Scientist: A tyrosine lies beside a strip of leucines on one helix of our target, the protein with UniProt accession D3E3M2, and a helical minibinder is modelled against them.

The target sequence is: MVELRVNAGNVKNPNVHKIGIIALGSHLENHGPALPIDTDAKIASHIAFQASLESGAKFLGVIYPAHELKEINHGIHVSLEDLTDEIVKVLKSAKKFLRISSVIIVNGHGGNLPIVTTLYDIEERTGLLITLNSKIIESEGPHGGSGELSMAKALGIIDESQVENQTNLEEYGEVGLYMFGEARRNDPNIEEGALDVEENGVYVDDVYGQELLKLAINSVLLDVEKQLDSHYGY

The starting binder is: SDEELAEKIEELLERAKELVRRAIELDREGRYEEAFRLYLEAIELLLRALRKLWRALEEEPDPERREELRKEIEELRREIEEYLKRAEELREILWEERAEK

The predicted pose of the binder on its target:
Amino acid sequence: MVELRVNAGNVKNPNVHKIGIIALGSHLENHGPALPIDTDAKIASHIAFQASLESGAKFLGVIYPAHELKEINHGIHVSLEDLTDEIVKVLKSAKKFLRISSVIIVNGHGGNLPIVTTLYDIEERTGLLITLNSKIIESEGPHGGSGELSMAKALGIIDESQVENQTNLEEYGEVGLYMFGEARRNDPNIEEGALDVEENGVYVDDVYGQELLKLAINSVLLDVEKQLDSHYGY
Amino acid sequence: SDEELAEKIEELLERAKELVRRAIELDREGRYEEAFRLYLEAIELLLRALRKLWRALEEEPDPERREELRKEIEELRREIEEYLKRAEELREILWEERAEK
């Protein structure tokens, strides 16, 4: 078996190469006609990859399966248990071969937030320190709305010819989660987002998108700093 | 309502202003990681305020009020860019300090 030089090319900090950064989907969700179905994965992957470049932490790729509430059916999802098991499987492999000791998971999808309830299980089963970073979810606003459109423009993944149709909520009711009445009744934040896209439309500005991405990237870099301080004794 | 939106914007801006003031103090004391964290928290609040200001602009029919909102948005964007730039400078300082060990 080949012996990997896991520390090769480290130009930043000897302990940062023991940190992995991995993006978490989704890649199978409708986001209106202006955004691809893998918008979440592309945004989270960009954030995770850029943070790995700037810190020297290892980029571990993307976990594509995603969780969502039963009443939100805009894509193809898995149970929380199945998602948790997939995360554990991927991270055990990464720990074994890359000799990492901690991971930052960059979450690109609001439906994945319940992973916070299984983080301890993931840590116990992998032996890794895990940080879940959902900053971009907290900052971007409604599903398929202005934040995602603006970030997509900054990343070059927007179909601008379809932006005028993005708020045709009769046809593209997944935007703002507008069509999901039960979800809206159950969660006032979902209701607020649906009303926002209906009443105020969407806004596309690549400078705003760049600012959201920079906020999220720096949030991940702060998590790198915290792991270096608390876990590696710096 | 218009009053509720304006109140939410003012609350976000006031909270961000306090975070920035504290971040600047920490920055001057050489407590760079804490300053970096507070700058990022302030930026998040400012981006939320920016989105709400865009909403206020879309709802405003009076051309003179619309121009005032556009200027406020432009000013806020300049502030966000300034604080992002300082946060990135602090991160470089923190990485440089680690490299010296």
């Amino acid at each position: 078996m080949v012996e990997l030089r896991v520390n090769a090319g480290n130009v930043k900090n000897p302990n940062v190469h023991k940190i992995g950064i991995i993006a978490l989907g989704s890649h199978l969700e409708n986001h209106g006609p202006a955004l691809p179905i893998d918008t979440d994965a592309k945004i989270a992957s960009h954030i995770a990859f850029q943070a790995s470049l700037e810190s020297g932490a290892k980029f571990l790729g993307v976990i594509y399966p995603a969780h969502e509430l039963k009443e939100i059916n805009h894509g193809i999802h898995v149970s929380l248990e199945d998602l948790t098991d997939e995360i554990v499987k991927v991270l055990k492999s990464a720990k074994k071969f890359l000799r990492i000791s901690s991971v930052i998971i960059v979450n690109g999808h609001g439906g994945n937030l319940p992973i916070v309830t299984t983080l301890y299980d993931i840590e116990e089963r992998t032996g890794l320190l895990i940080t879940l970073n959902s900053k971009i979810i907290e900052s971007e606003g409604p599903h398929g709305g202005s934040g995602e459109l603006s970030m997509a423009k900054a990343l070059g993944i927007i179909d601008e010819s379809q932006v005028e149709n993005q708020t045709n909520l009769e046809e593209y009711g997944e935007v703002g989660l507008y069509m999901f009445g039960e979800a809206r009744r159950n969660d006032p934040n979902i209701e607020e987002g649906a009303l926002d896209v209906e009443e105020n439309g969407v806004y596309v500005d690549d400078v705003y998108g760049q600012e959201l991405l920079k906020l999220a990237i720096n949030s991940v870099l702060l998590d790198v700093e915290k792991q270096l301080d608390s876990h590696y004794g710096y | 309502s218009d009053e509720e939106l304006a109140e939410k914007i003012e609350e976000l801006l006031e909270r961000a202003k306090e975070l920035v003031r504290r971040a600047i103090e920490l920055d001057r004391e050489g407590r760079y990681e804490e300053a970096f964290r507070l700058y990022l928290e302030a930026i998040e609040l400012l981006l939320r305020a920016l989105r709400k200001l865009w909403r206020a602009l879309e709802e405003e029919p009076d051309p003179e009020r619309r121009e005032e909102l556009r200027k406020e948005i432009e000013e806020l964007r300049r502030e966000i860019e300034e604080y992002l730039k300082r946060a990135e400078e602090l991160r470089e300082i923190l990485w440089e300090e680690r490299a010296e060990k």

How should I read the comparisons?

Colleague: Structures and outcomes alike are computed, and no experiment supports them. Binder helices 2 and 3 cover that tyrosine, the target's Y208, and its leucines L212, L215 and L222. Every mutation is in the binder, and each candidate is built from and compared with the best design so far.

Scientist: What does W54Y+E59K do, on helix 2?

Colleague: It brings a large predicted loss. The smaller ring at 54 still rests on target Y203 and adds a hydrogen bond to target D205. K59 hydrogen-bonds to target N200, which the glutamate only grazed. These contacts don't explain the loss, and neither mutation can be blamed alone.

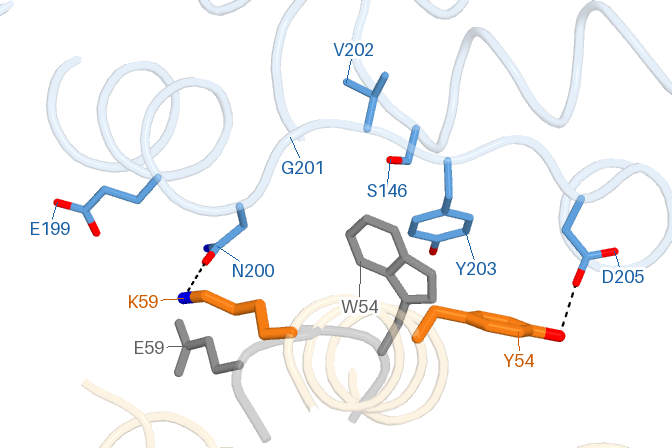
W54Y+E59K near target N200, Y203 and D205, with old side chains gray, new ones orange and target residues blue. Only one of the repeated predictions is pictured each time, with dashes for its possible hydrogen bonds; the description keeps to bonds found in a majority of the models.

Scientist: And F36L, earlier in that helix?

Colleague: It ranks lower. Phenylalanine spans target N218 and L222, whereas leucine reaches only L222, and binder R37 loses its own contact with that leucine. The broad ring probably covers this patch better.

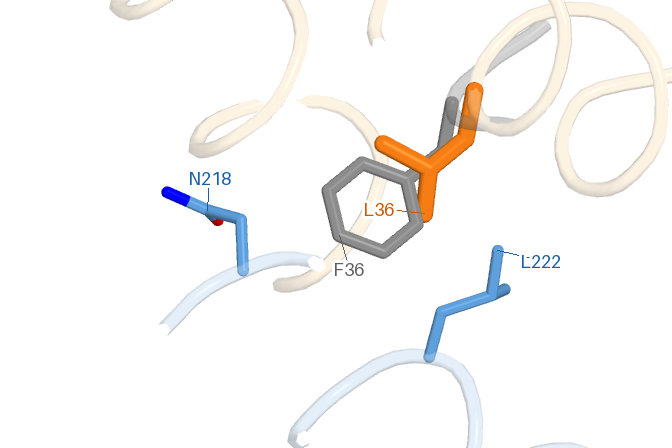
F36L beside target N218 and L222.

Scientist: What about reversing two charges on helix 2, with E58R+E59K?

Colleague: The ranking hardly moves, so the starting design stays. Both glutamates only brush target N200. R58 hydrogen-bonds to its backbone and leans on target Y203, and K59 also bonds to N200. Such bonds at the rim may gain little because water competes for them.

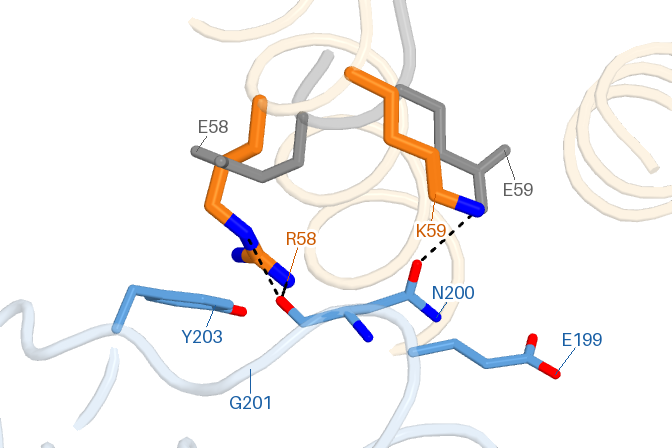
E58R+E59K near target N200 and Y203.

Scientist: How does L84M fare, on helix 3?

Colleague: The modelled interface improves greatly, making this the best design so far. Leucine touches target E211 and K214; methionine keeps both and also reaches target L215. Its longer, flexible chain plausibly fills out the hydrophobic centre, where binder L40 and L47 already meet that leucine.

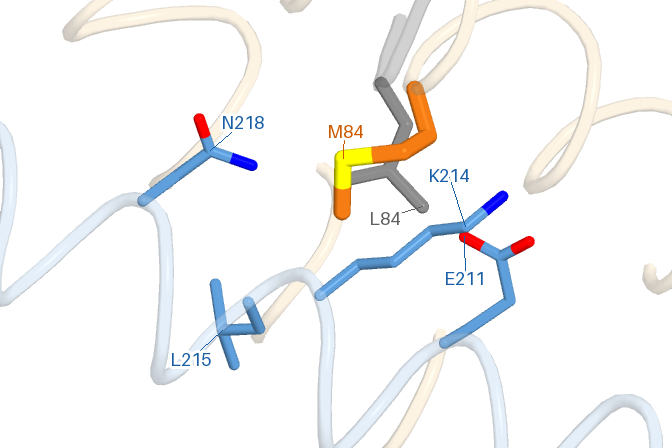
L84M among target E211, K214, L215 and N218.

Scientist: With M84 in place, what about L47F on helix 2?

Colleague: It ranks far lower. L47 nestles among target Y208, E211, L212 and L215. With phenylalanine, the binder cannot be placed reliably, so there are no new contacts to read. I infer that the rigid ring is too bulky for this pocket.

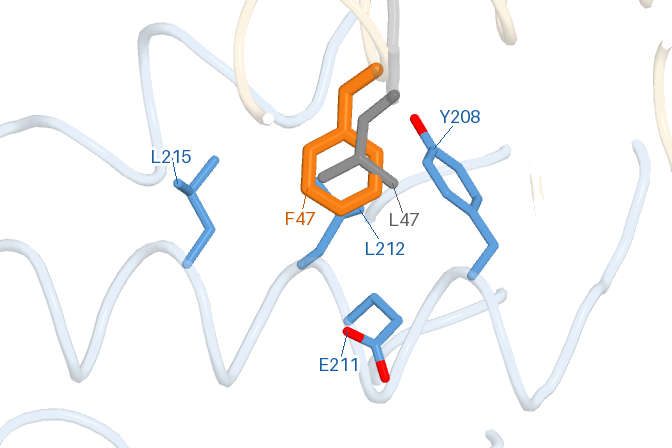
L47F with target Y208, E211, L212 and L215.

Scientist: What comes of A6K+W54S+R55E+E58R+I73V, spread over three helices?

Colleague: No appreciable predicted change. S54 keeps target Y203 but gives up the hydrogen bond that W54 now makes to target D205. E55 retains target N200 and adds Y203, though it sits near the like charge of target D196. R58 also meets Y203. Positions 6 and 73 have no lasting target contact before or after.

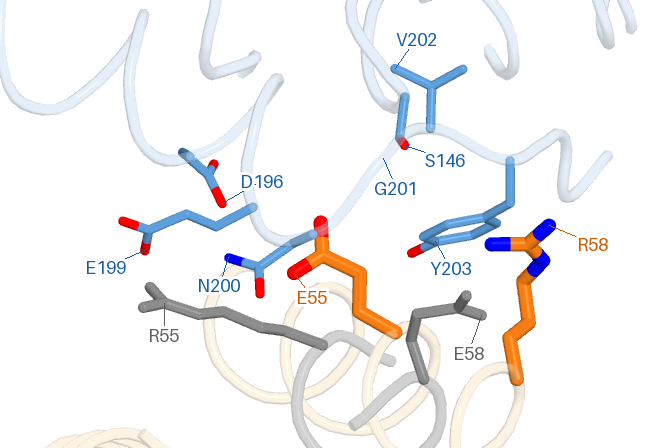
R55E and E58R near target D196, N200 and Y203.

Scientist: And A6K+W54S+R55E+I73V, leaving E58 alone?

Colleague: Again level with the best design so far, so neither set is kept. Binder S54 and E55 make the same trades, and comparing the two candidates suggests that E58R contributes little.

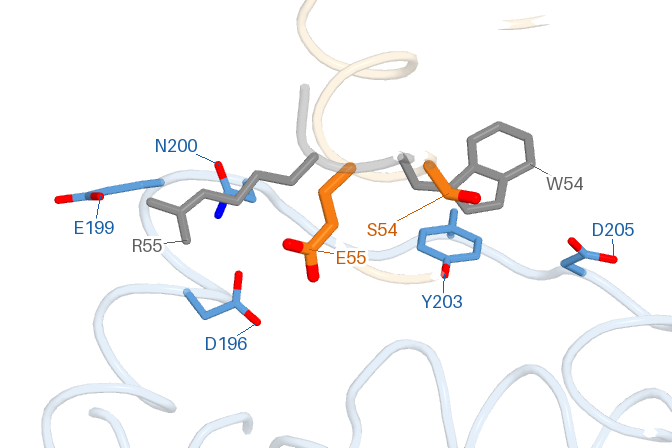
R55E and W54S near target D196, N200, Y203 and D205.

Scientist: How does E58R+E59K do alongside M84?

Colleague: It is essentially a tie and isn't adopted. Where the glutamates skim target N200, R58 reaches target Y203 and the backbone of V202, while K59 remains marginal. The pair looks neutral in both backgrounds.

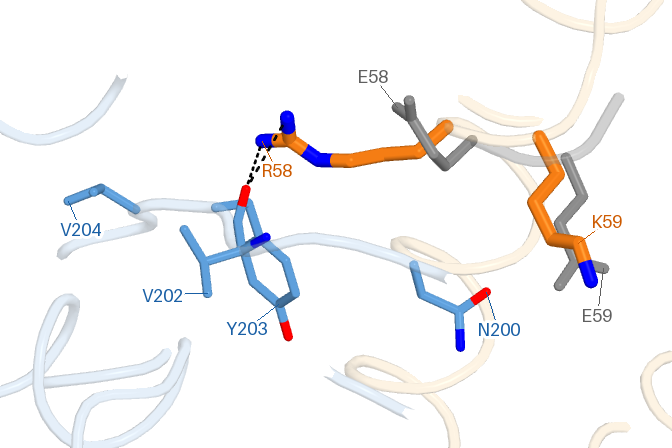
E58R+E59K beside target N200, V202 and Y203.

Scientist: What about A6K+W54S+R55Q?

Colleague: The modelled interface deteriorates. Position 54 again loses its bond to target D205, and K6 makes no steady contact. Q55 keeps target N200, adds Y203 and hydrogen-bonds to the backbone of target G201. The contacts don't show why this fares worse than the related sets carrying R55E and I73V.

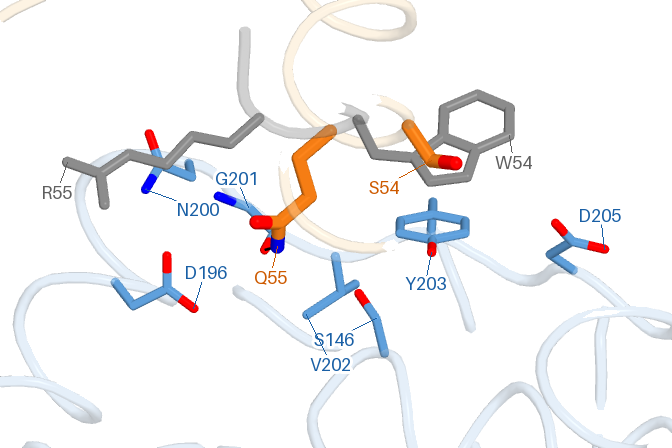
R55Q and W54S near target N200, G201, Y203 and D205.

Scientist: And A6K+R37E+R55Q+E59K+E81A?

Colleague: A slight predicted gain, and all five are carried forward. On helix 2, E37 keeps the arginine's contact with target L222 and adds a salt bridge to target K226. Q55 and K59 gain hydrogen bonds to target D196 and N200, respectively. On helix 3, A81 gives up target V207 but removes a negative charge near target E211. K6 still has no steady partner. Better charge matching may help, though no single mutation can take the credit.

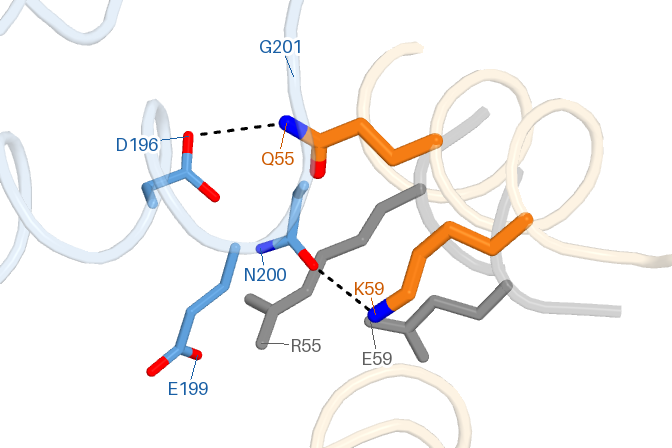
R55Q and E59K beside target D196 and N200.

Scientist: From there, what does E58R+E96A do?

Colleague: The ranking holds steady, and the pair is dropped. R58 gains a hydrogen bond to the backbone of target N200, where the glutamate has no stable contact. Position 96, on helix 3, doesn't engage the target either way.

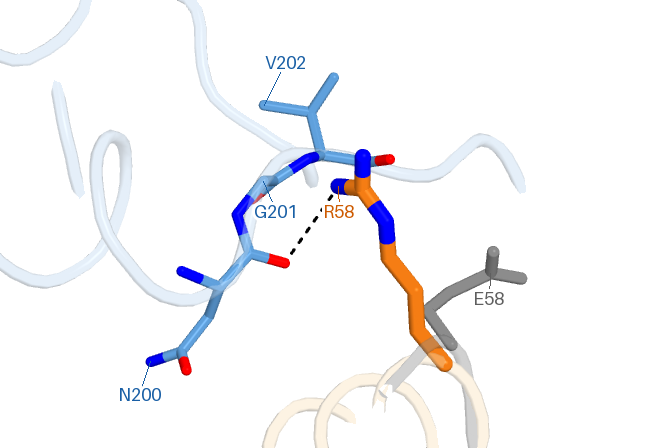
E58R near target N200, G201 and V202.

Scientist: How about L40W+W95Y+R98H, on helices 2 and 3?

Colleague: The predicted loss is large. W40 keeps target L215 and N218, adding K214 and a hydrogen bond to N218. But Y95 touches only target K12, abandoning the tryptophan's patch of V16, S55, E225 and L228. H98 loses the arginine's salt bridges to target E225 and D229, along with its packing against L228 and Y234. Either a loosened end of helix 3 or crowding at 40 could be responsible.

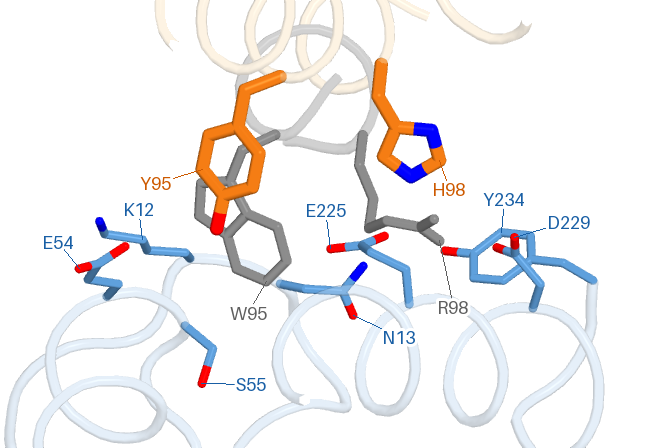
W95Y and R98H near target K12, N13, E225, D229 and Y234.

Scientist: What if two tryptophans are replaced, with W54S+W95E?

Colleague: That ranks higher and becomes the best design so far. S54 keeps target Y203 while losing D205, and E95 leaves the tryptophan's patch for target K12. Meanwhile binder Q55 and E58 settle against Y203, and binder L40 reaches target L222. Smaller side chains may let their neighbours seat better, but earlier sets with W54S bring no gain and W95E never appears alone, so the cause is uncertain.

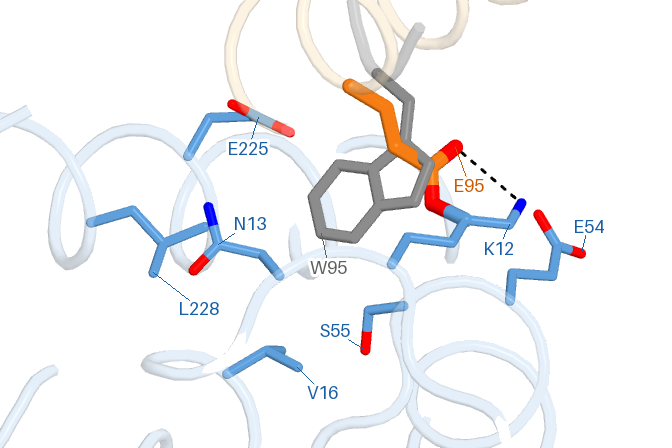
W95E with target K12, V16, S55, E225 and L228.

Scientist: And E44L, in the middle of helix 2?

Colleague: The modelled interface is about as good, so E44 stays. Glutamate forms a salt bridge with target K135 and a hydrogen bond with S139, but lies near the target's negative E138. Leucine simply rests against target K135 and L215. Losing the polar bonds may roughly cancel the relief from repulsion.

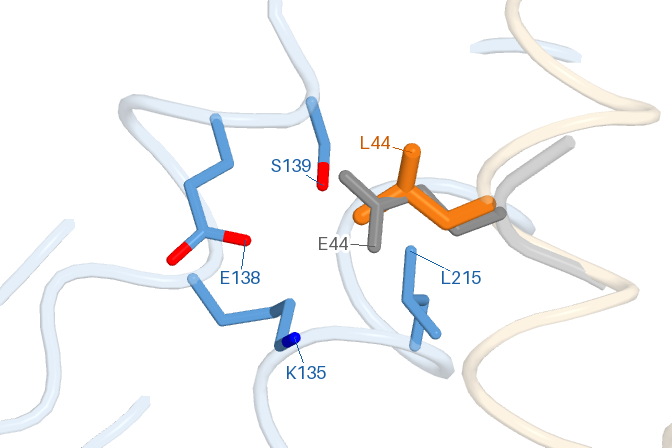
E44L among target K135, E138, S139 and L215.

Scientist: Which design comes out on top?

Colleague: The one carrying A6K+R37E+W54S+R55Q+E59K+E81A+L84M+W95E. It ranks far above the start, and its interface is predicted with confidence.

Its sequence is: SDEELKEKIEELLERAKELVRRAIELDREGRYEEAFELYLEAIELLLRALRKLSQALEKEPDPERREELRKEIEELRREIAEYMKRAEELREILEEERAEK

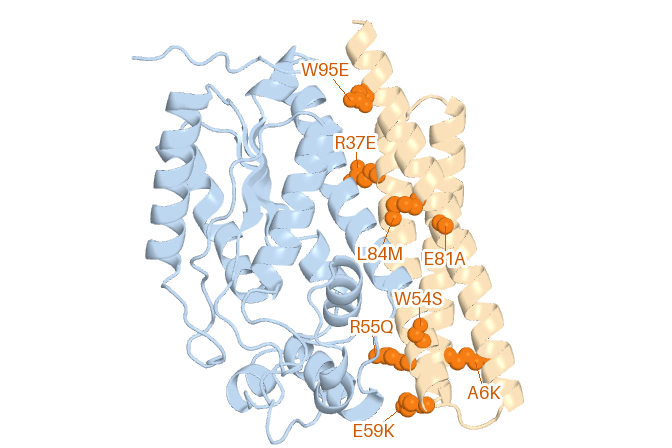
The whole final complex, with the target pale blue, the binder pale orange and side chains that differ from the start as orange spheres.

Scientist: So what does this target want from a binder?

Colleague: The predictions favor a closely fitted hydrophobic centre: leucine at binder position 47 beside target Y208, methionine at 84 reaching target L215, and phenylalanine at 36 across target N218 and L222, with binder L40 between them. M84 is the clearest single gain.

Around that centre, the favored design pairs binder E37 with target K226 and binder R98 with target E225, and has no acid at 81 near target E211. It also carries serine at 54 and glutamate at 95, though all this evidence comes from combined mutations. Position 44 accepts glutamate or leucine, and arginine at 58 adds little. The predictions argue against phenylalanine at 47, leucine at 36, and the combinations W54Y+E59K and L40W+W95Y+R98H.